# Side-chain swaps in a minibinder against the BRD9 bromodomain

The target was the bromodomain of human bromodomain-containing protein 9 (BRD9).

Target sequence: NESTPIQQLLEHFLRQLQRKDPHGFFAFPVTDAIAPGYSMIIKHPMDFGTMKDKIVANEYKSVTEFKADFKLMCDNAMTYNRPDTVYYKLAKKILHAGFKMMSKQ

Starting binder: MSELERLKAEFRALAASGDATPEELLDVYQRMREANFAEFKAELRAAGEIGEDDEEEWSEETKRRLREKRRSLYDDYGREFLRLYREALARQ

Modelled complex:
């Protein structure tokens, strides 16, 4: 019931990262129904919803592990989607902005 | 003819050819997804339901409707895409 300091920090980071995704593109796991062939191309999917579940389950041992999942999510989008799509462009933008935000202390 | 309708026709032509590569199929489908999203935005803007700001946060209802719009494209074309994509990979 009571969250730990790392959980509180990561939940703060996650809220700020999700604000950079105003249309919810990354809010839930990508399914083959909305991105056909996705499971054949992307072997290690990640999304903000899964990251939230992992924070709640206290699965992140460090901020570094959380950042790795965020990068994985963005890298997956840039692998599956063409560079000229809104999905690729957003992933690239929030990867850089998100790491910058999380490095400011 | 809208960009989405043009791309649907391109997809049907690739499907009928019987020899599309995985790359050709994925390319046309991703362009269809992009056009479908652009069409969704245009429709909501015309109805006054969202503004012109691409960074505007959308309501949960609007996000849900986007998911439905994406699902509809899948129901009409995505299952066929997946079948063709798997077949094309097997030919490589």
């Amino acid at each position: 019931n009571e969250s730990t300091p790392i959980q509180q920090l990561l939940e703060h980071f996650l809220r700020q990262l999700q604000r950079k995704d105003p249309h919810g593109f990354f809010a839930f796991p990508v399914t083959d129904a909305i991105a056909p062939g996705y499971s054949m191309i992307i072997k290690h999917p990640m999304d903000f919803g899964t990251m939230k579940d992992k924070i709640v389950a206290n699965e992140y041992k460090s901020v570094t592990e959380f950042k790795a999942d965020f990068k994985l999510m963005c890298d997956n989008a840039m692998t599956y989607n063409r560079p000229d799509t809104v999905y690729y462009k957003l992933a690239k933008k929030i990867l850089h902005a998100g790491f910058k935000m999380m490095s400011k202390q | 003819m809208s960009e989405l309708e043009r791309l649907k026709a391109e997809f049907r032509a690739l499907a009928a050819s019987g020899d599309a590569t995985p790359e050709e199929l994925l390319d046309v489908y991703q362009r269809m997804r992009e056009a479908n999203f652009a069409e969704f935005k245009a429709e909501l803007r015309a109805a006054g339901e969202i503004g012109e700001d691409d960074e505007e946060e959308w309501s949960e209802e609007t996000k849900r409707r986007l998911r439905e719009k994406r699902r509809s494209l899948y129901d009409d074309y995505g299952r066929e895409f997946l079948r063709l994509y798997r077949e094309a990979l097997a030919r490589q």

All structures and outcomes described here were computed, not measured.

## E55D+E57P+W58F

In the binder's loop, Glu55 formed a salt bridge with target Lys93, Glu57 touched target Pro22, and Trp58 hydrogen-bonded to target Pro22 and His23. Once these swaps were made, the predicted interaction was undermined. No reliable pose emerged, and no single swap could be blamed.

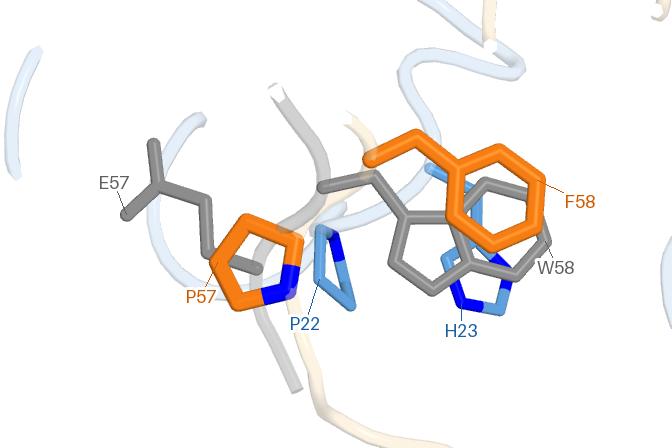
W58F and E57P near target Pro22 and His23, with old side chains gray, new ones orange and target residues blue. Throughout, dashed lines are the polar contacts of just the one model drawn; the description keeps to bonds found in a majority of the models.

## K63M

Lys63, in binder helix 3, rested against target His23 and Gly24. The sequence containing K63M was predicted to bind more loosely. Its placement on the target was too uncertain to show why.

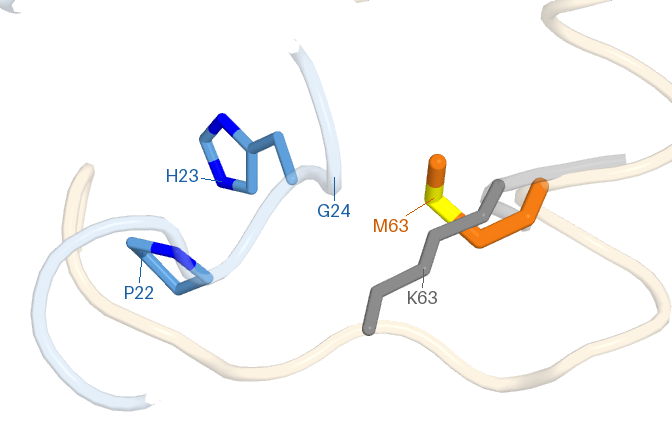
K63M beside target Pro22, His23 and Gly24.

## E34N+E57P+W58F

Glu34, in binder helix 2, touched target Thr85 and Val86, while loop residues Glu57 and Trp58 met target Pro22 and His23. In the modelled complex, this mutant enhanced affinity, and it became the parent sequence.

Asn34 kept the hydrogen bond to the target's Val86 backbone, Pro57 and Phe58 retained the loop's packing, and binder Phe37 gained contact with target His23. Both loop swaps had also accompanied E55D, suggesting that E34N helped, E55D hurt, or both.

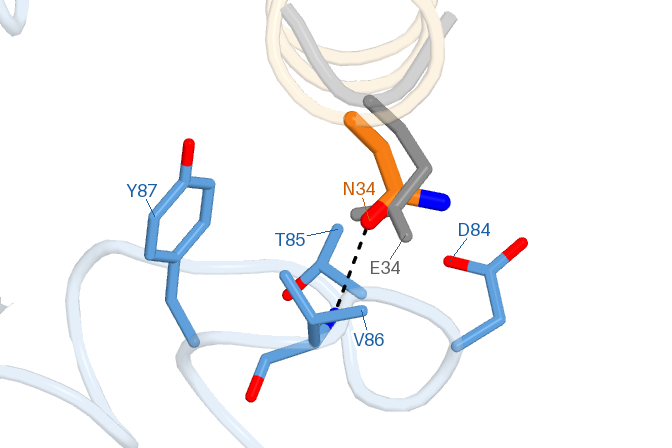
E34N beside target Thr85 and Val86.

## R70Q

Arg70, in binder helix 3, lay against target Ile34. With R70Q, the predicted interaction was greatly strengthened, and the swap joined the parent sequence. Gln70 still touched Ile34, and binder Leu82 reached target Pro36. A shorter, uncharged side chain probably suited the hydrophobic isoleucine better.

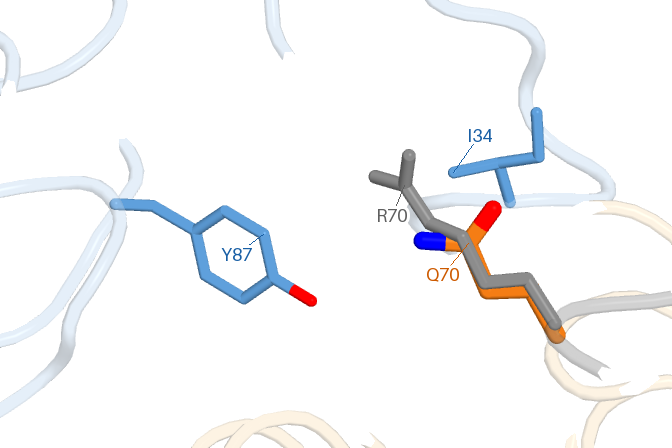
R70Q near target Ile34 and Tyr87.

## D27S+N34D+Q70S

Binder Asp27, in helix 2, formed a salt bridge with target Arg82; Asn34 met target Thr85 and Val86, and Gln70 target Ile34. This sequence was predicted to bind far more loosely.

Ser27 traded the salt bridge for a hydrogen bond, Ser70 only grazed the target, and Asp34 kept the backbone bond but restored a negative charge. Any of these could have contributed.

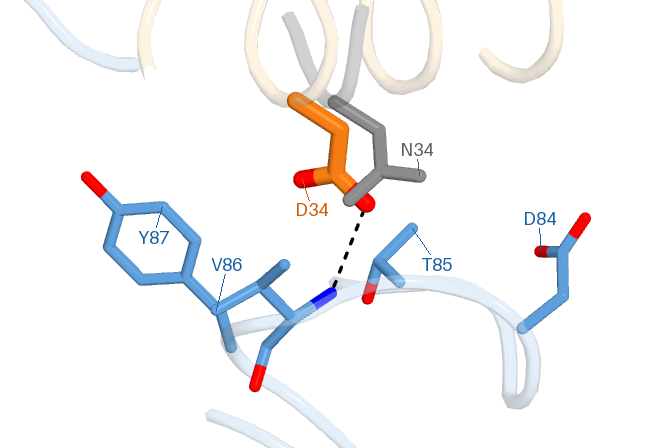
N34D near target Asp84, Thr85 and Val86.

## K63L

Binder Lys63 still leaned on target His23 and Gly24. K63L was roughly neutral for computed affinity and was not kept. Leu63 hardly reached either residue, and binder Glu55 lost its salt bridge. Neither interaction seemed essential in this parent sequence, leaving the earlier methionine result unexplained.

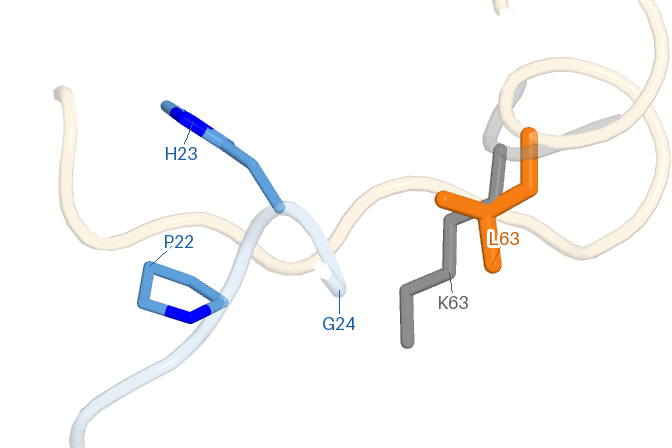
K63L beside target His23 and Gly24.

## R33Y

Arg33, in binder helix 2, hydrogen-bonded to the target's Asn81 and Ile34 backbone and lay against its Ala35 and Tyr87. Once R33Y was made, the predicted interaction was severely undermined. No dependable pose was found. Tyrosine probably could not reproduce arginine's flexible reach and multiple hydrogen-bond donors.

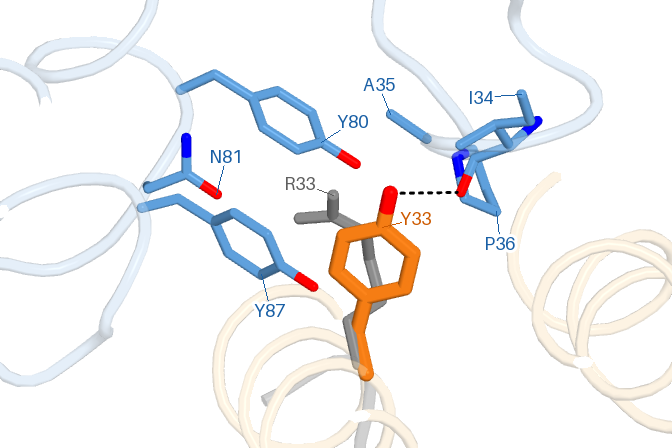
R33Y among target Ile34, Ala35, Asn81 and Tyr87.

## F81V

Phe81, in binder helix 3, contacted target Pro36. The F81V mutant was predicted to bind about as tightly, and the parent sequence stood. Valine still reached Pro36. New contacts from binder Leu82, Tyr85 and Leu89 may have offset the loss of binder Arg33's contacts with target Ala35 and Asn81.

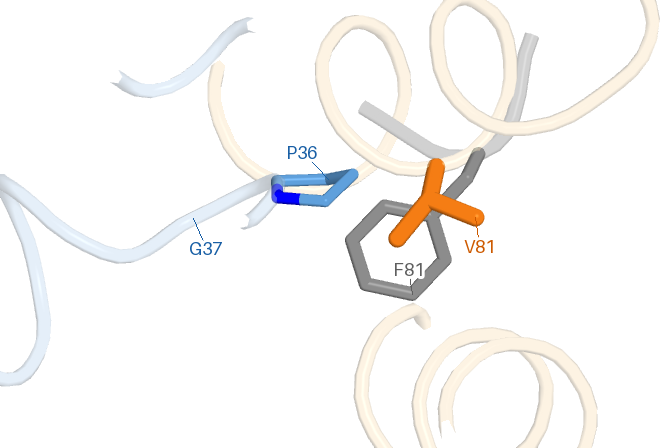
F81V beside target Pro36 and Gly37.

## L26I+L66H+Q70W

Leu26, in binder helix 2, touched target Ile41 and Tyr80. In helix 3, Leu66 skimmed target His23 and Phe25, and Gln70 met target Ile34. Together, the swaps sharply reduced modelled affinity.

His66 contacted Phe25 and Trp70 added a hydrogen bond to target Tyr87, but Ile26 lost Tyr80 and scarcely reached Ile41. Poorer packing at binder position 26 or crowding at 70 may have outweighed the gains.

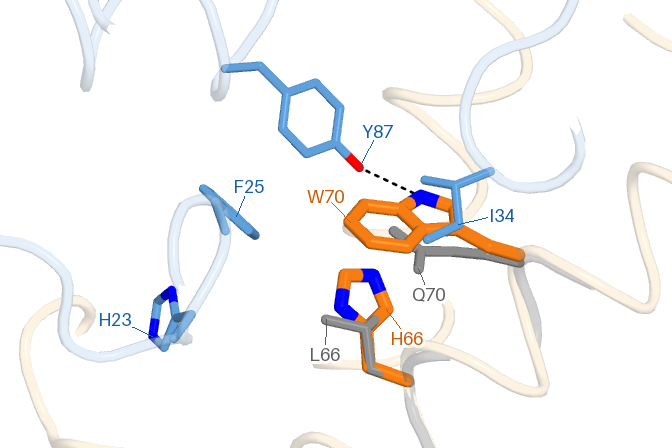
Q70W and L66H near target His23, Phe25, Ile34 and Tyr87.

## F58V

Phe58, in the binder's loop, lay against target His23 and shared a backbone hydrogen bond with target Pro22. With F58V, the predicted interaction was weakened. Valine retained both contacts, so they did not explain the loss, though an aromatic ring may cover histidine better.

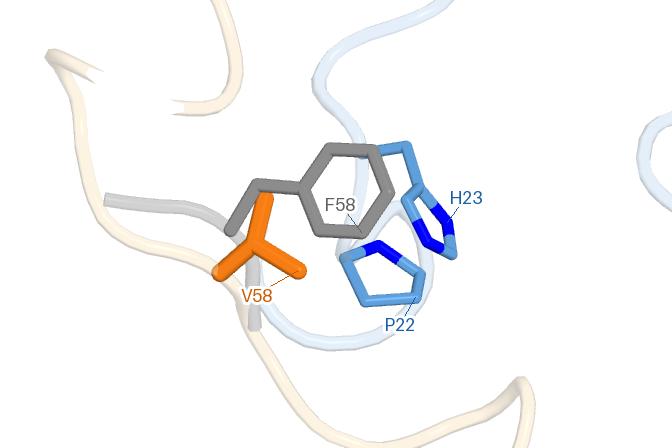
F58V beside target Pro22 and His23.

## Y74F

Tyr74, in binder helix 3, sat against target Ala33 and Pro36. The sequence containing Y74F was predicted to bind with similar tightness and was not adopted. Phenylalanine kept both contacts, suggesting that the hydroxyl contributed little.

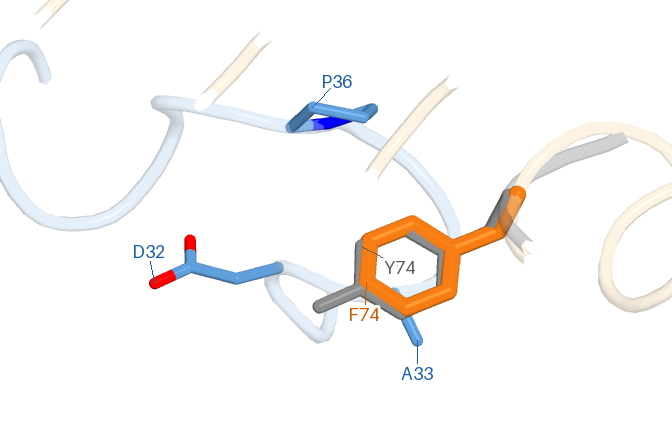
Y74F near target Ala33 and Pro36.

## Y74W

The same binder tyrosine, over target Ala33 and Pro36, became tryptophan. The swap was about neutral for predicted affinity, so tyrosine stayed. Trp74 held both contacts and added target Asp32; the site apparently accommodated a larger ring without rewarding it.

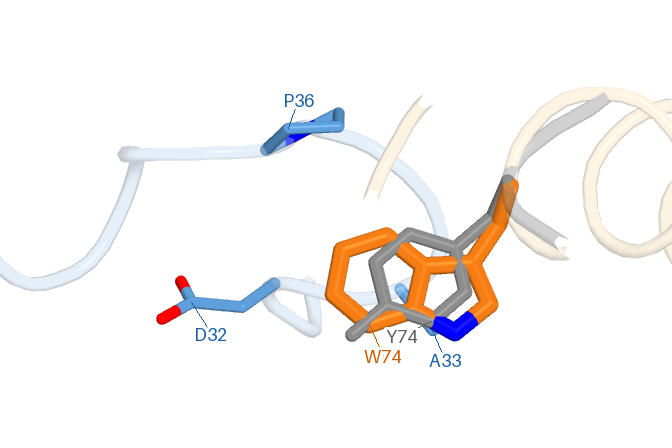
Y74W near target Asp32, Ala33 and Pro36.

## Y74M

Methionine next replaced the binder's Tyr74 ring against target Ala33 and Pro36. Once Y74M was made, the computed interaction was undermined. Met74 touched both residues, but binder Gln30 and Arg33 lost contacts. A rigid aromatic ring may seat the binder better than a flexible chain.

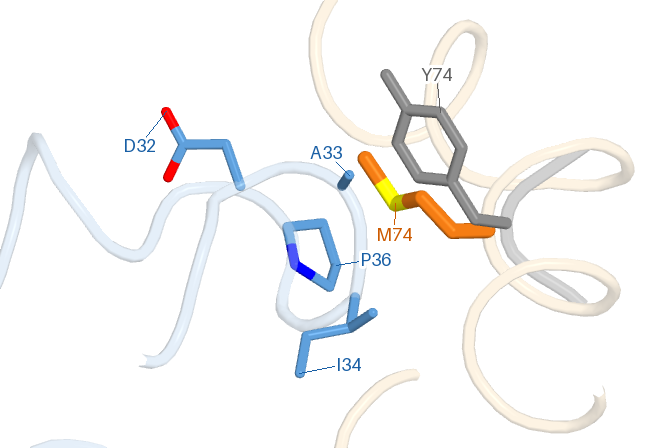
Y74M near target Ala33, Ile34 and Pro36.

## N34A+F58D+Y74E

Binder Asn34 met target Thr85 and Val86, Phe58 met target Pro22 and His23, and Tyr74 met target Ala33 and Pro36. This mutant was predicted to bind far more loosely. It had no trustworthy pose. Replacing two packing rings with carboxylates was plausibly costly, although no swap was isolated.

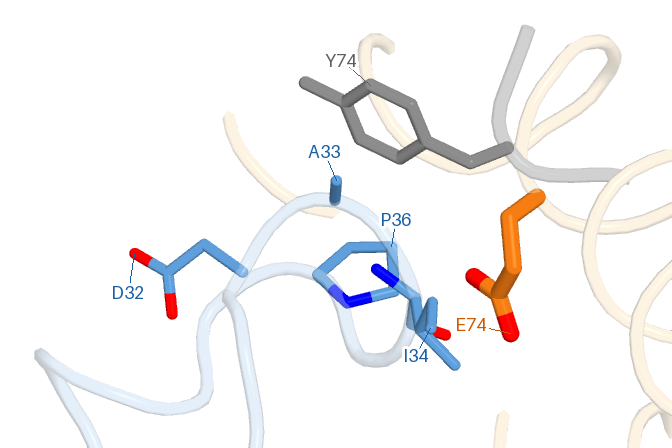
Y74E near target Asp32, Ala33 and Pro36.

## Q30N+Q70A+F81M

Gln30, in binder helix 2, hydrogen-bonded to the target backbone at Tyr80 and Arg82. Binder Gln70 and Phe81 touched target Ile34 and Pro36, respectively. The combination was roughly neutral for modelled affinity and was not carried forward.

Asn30 kept the bond to Arg82, while Ala70 and Met81 made only marginal contact. This hinted that R70Q had helped mainly by removing arginine.

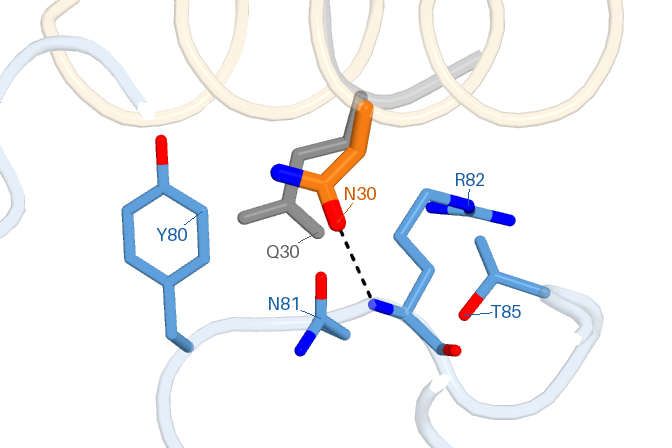
Q30N beside target Tyr80, Asn81 and Arg82.

## L26F

Binder Leu26 rested on target Ile41 and Tyr80. With L26F, the predicted interaction was slightly strengthened, and this mutant became the parent sequence. Phe26 kept both partners, although a few contacts elsewhere disappeared. Its broader ring may have covered this hydrophobic patch a little better.

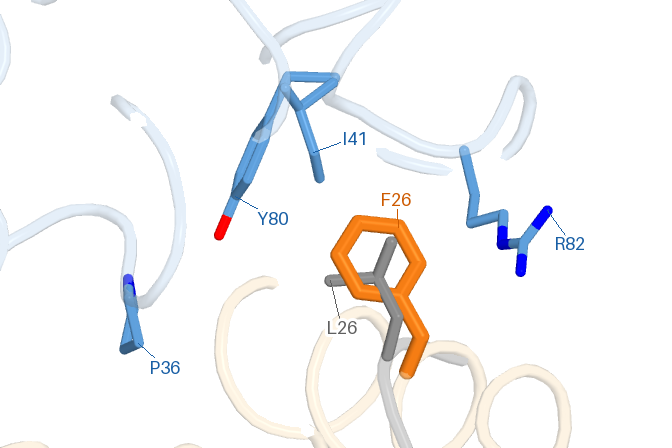
L26F beside target Ile41 and Tyr80.

## R86W

Arg86, in binder helix 3, only brushed target Met40. The sequence containing R86W was predicted to bind far more loosely. Trp86 settled against Met40, but binder Gln30 lost its bond to the target's Arg82 backbone, and binder Tyr74 left target Pro36. The added bulk may have shifted the binder away from more useful contacts.

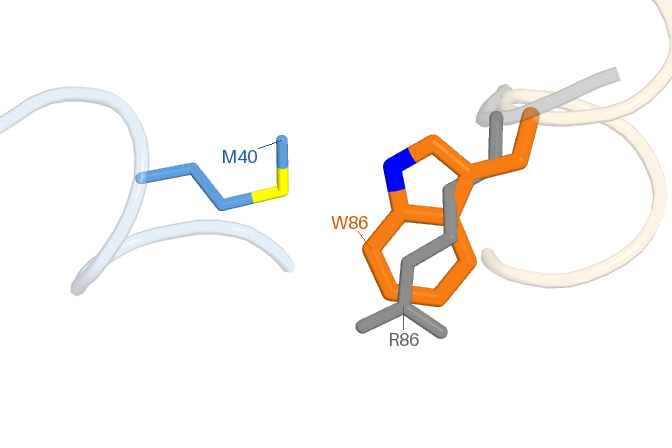
R86W beside target Met40.

## E34N+E57P+W58F+R70Q+L26F

The best design carried these five swaps. Its modelled interface was confident, and its predicted binding was far better than that of the starting binder.

Final sequence: MSELERLKAEFRALAASGDATPEELFDVYQRMRNANFAEFKAELRAAGEIGEDDEEPFSEETKRRLREKQRSLYDDYGREFLRLYREALARQ

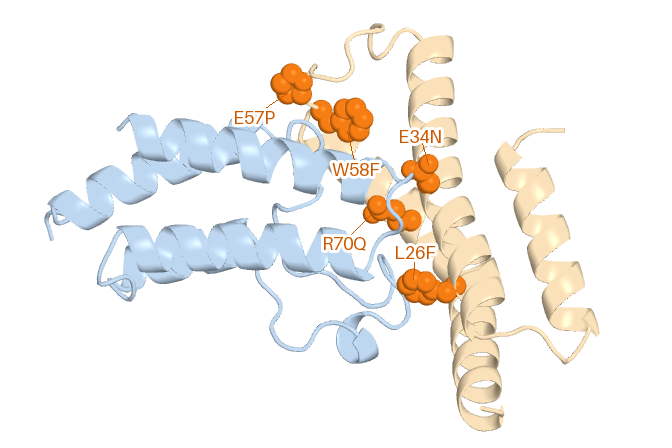
The final complex, with the target pale blue, the binder pale orange and side chains that differ from the start as orange spheres.

## What the target wants from a binder

The predictions favored a polar center on binder helix 2. Arg33 bonded to target Asn81 and the Ile34 backbone, while Gln30 and Asn34 bonded to the target backbone at Tyr80, Arg82 and Val86.

Around that center, they favored aromatic binder residues: phenylalanine over valine at 58, against target His23; any of the three tested rings at 74, against target Ala33 and Pro36; and, slightly, phenylalanine at 26, against target Ile41 and Tyr80. The largest gain came from uncharged glutamine at binder position 70, beside target Ile34. Binder position 81 tolerated a smaller hydrophobic residue.

They disfavored arginine at binder position 70, tyrosine at 33, methionine at 63 or 74, tryptophan at 86, and a combination that put acids at 58 and 74. New contacts did not by themselves improve predicted binding, particularly when established ones were lost.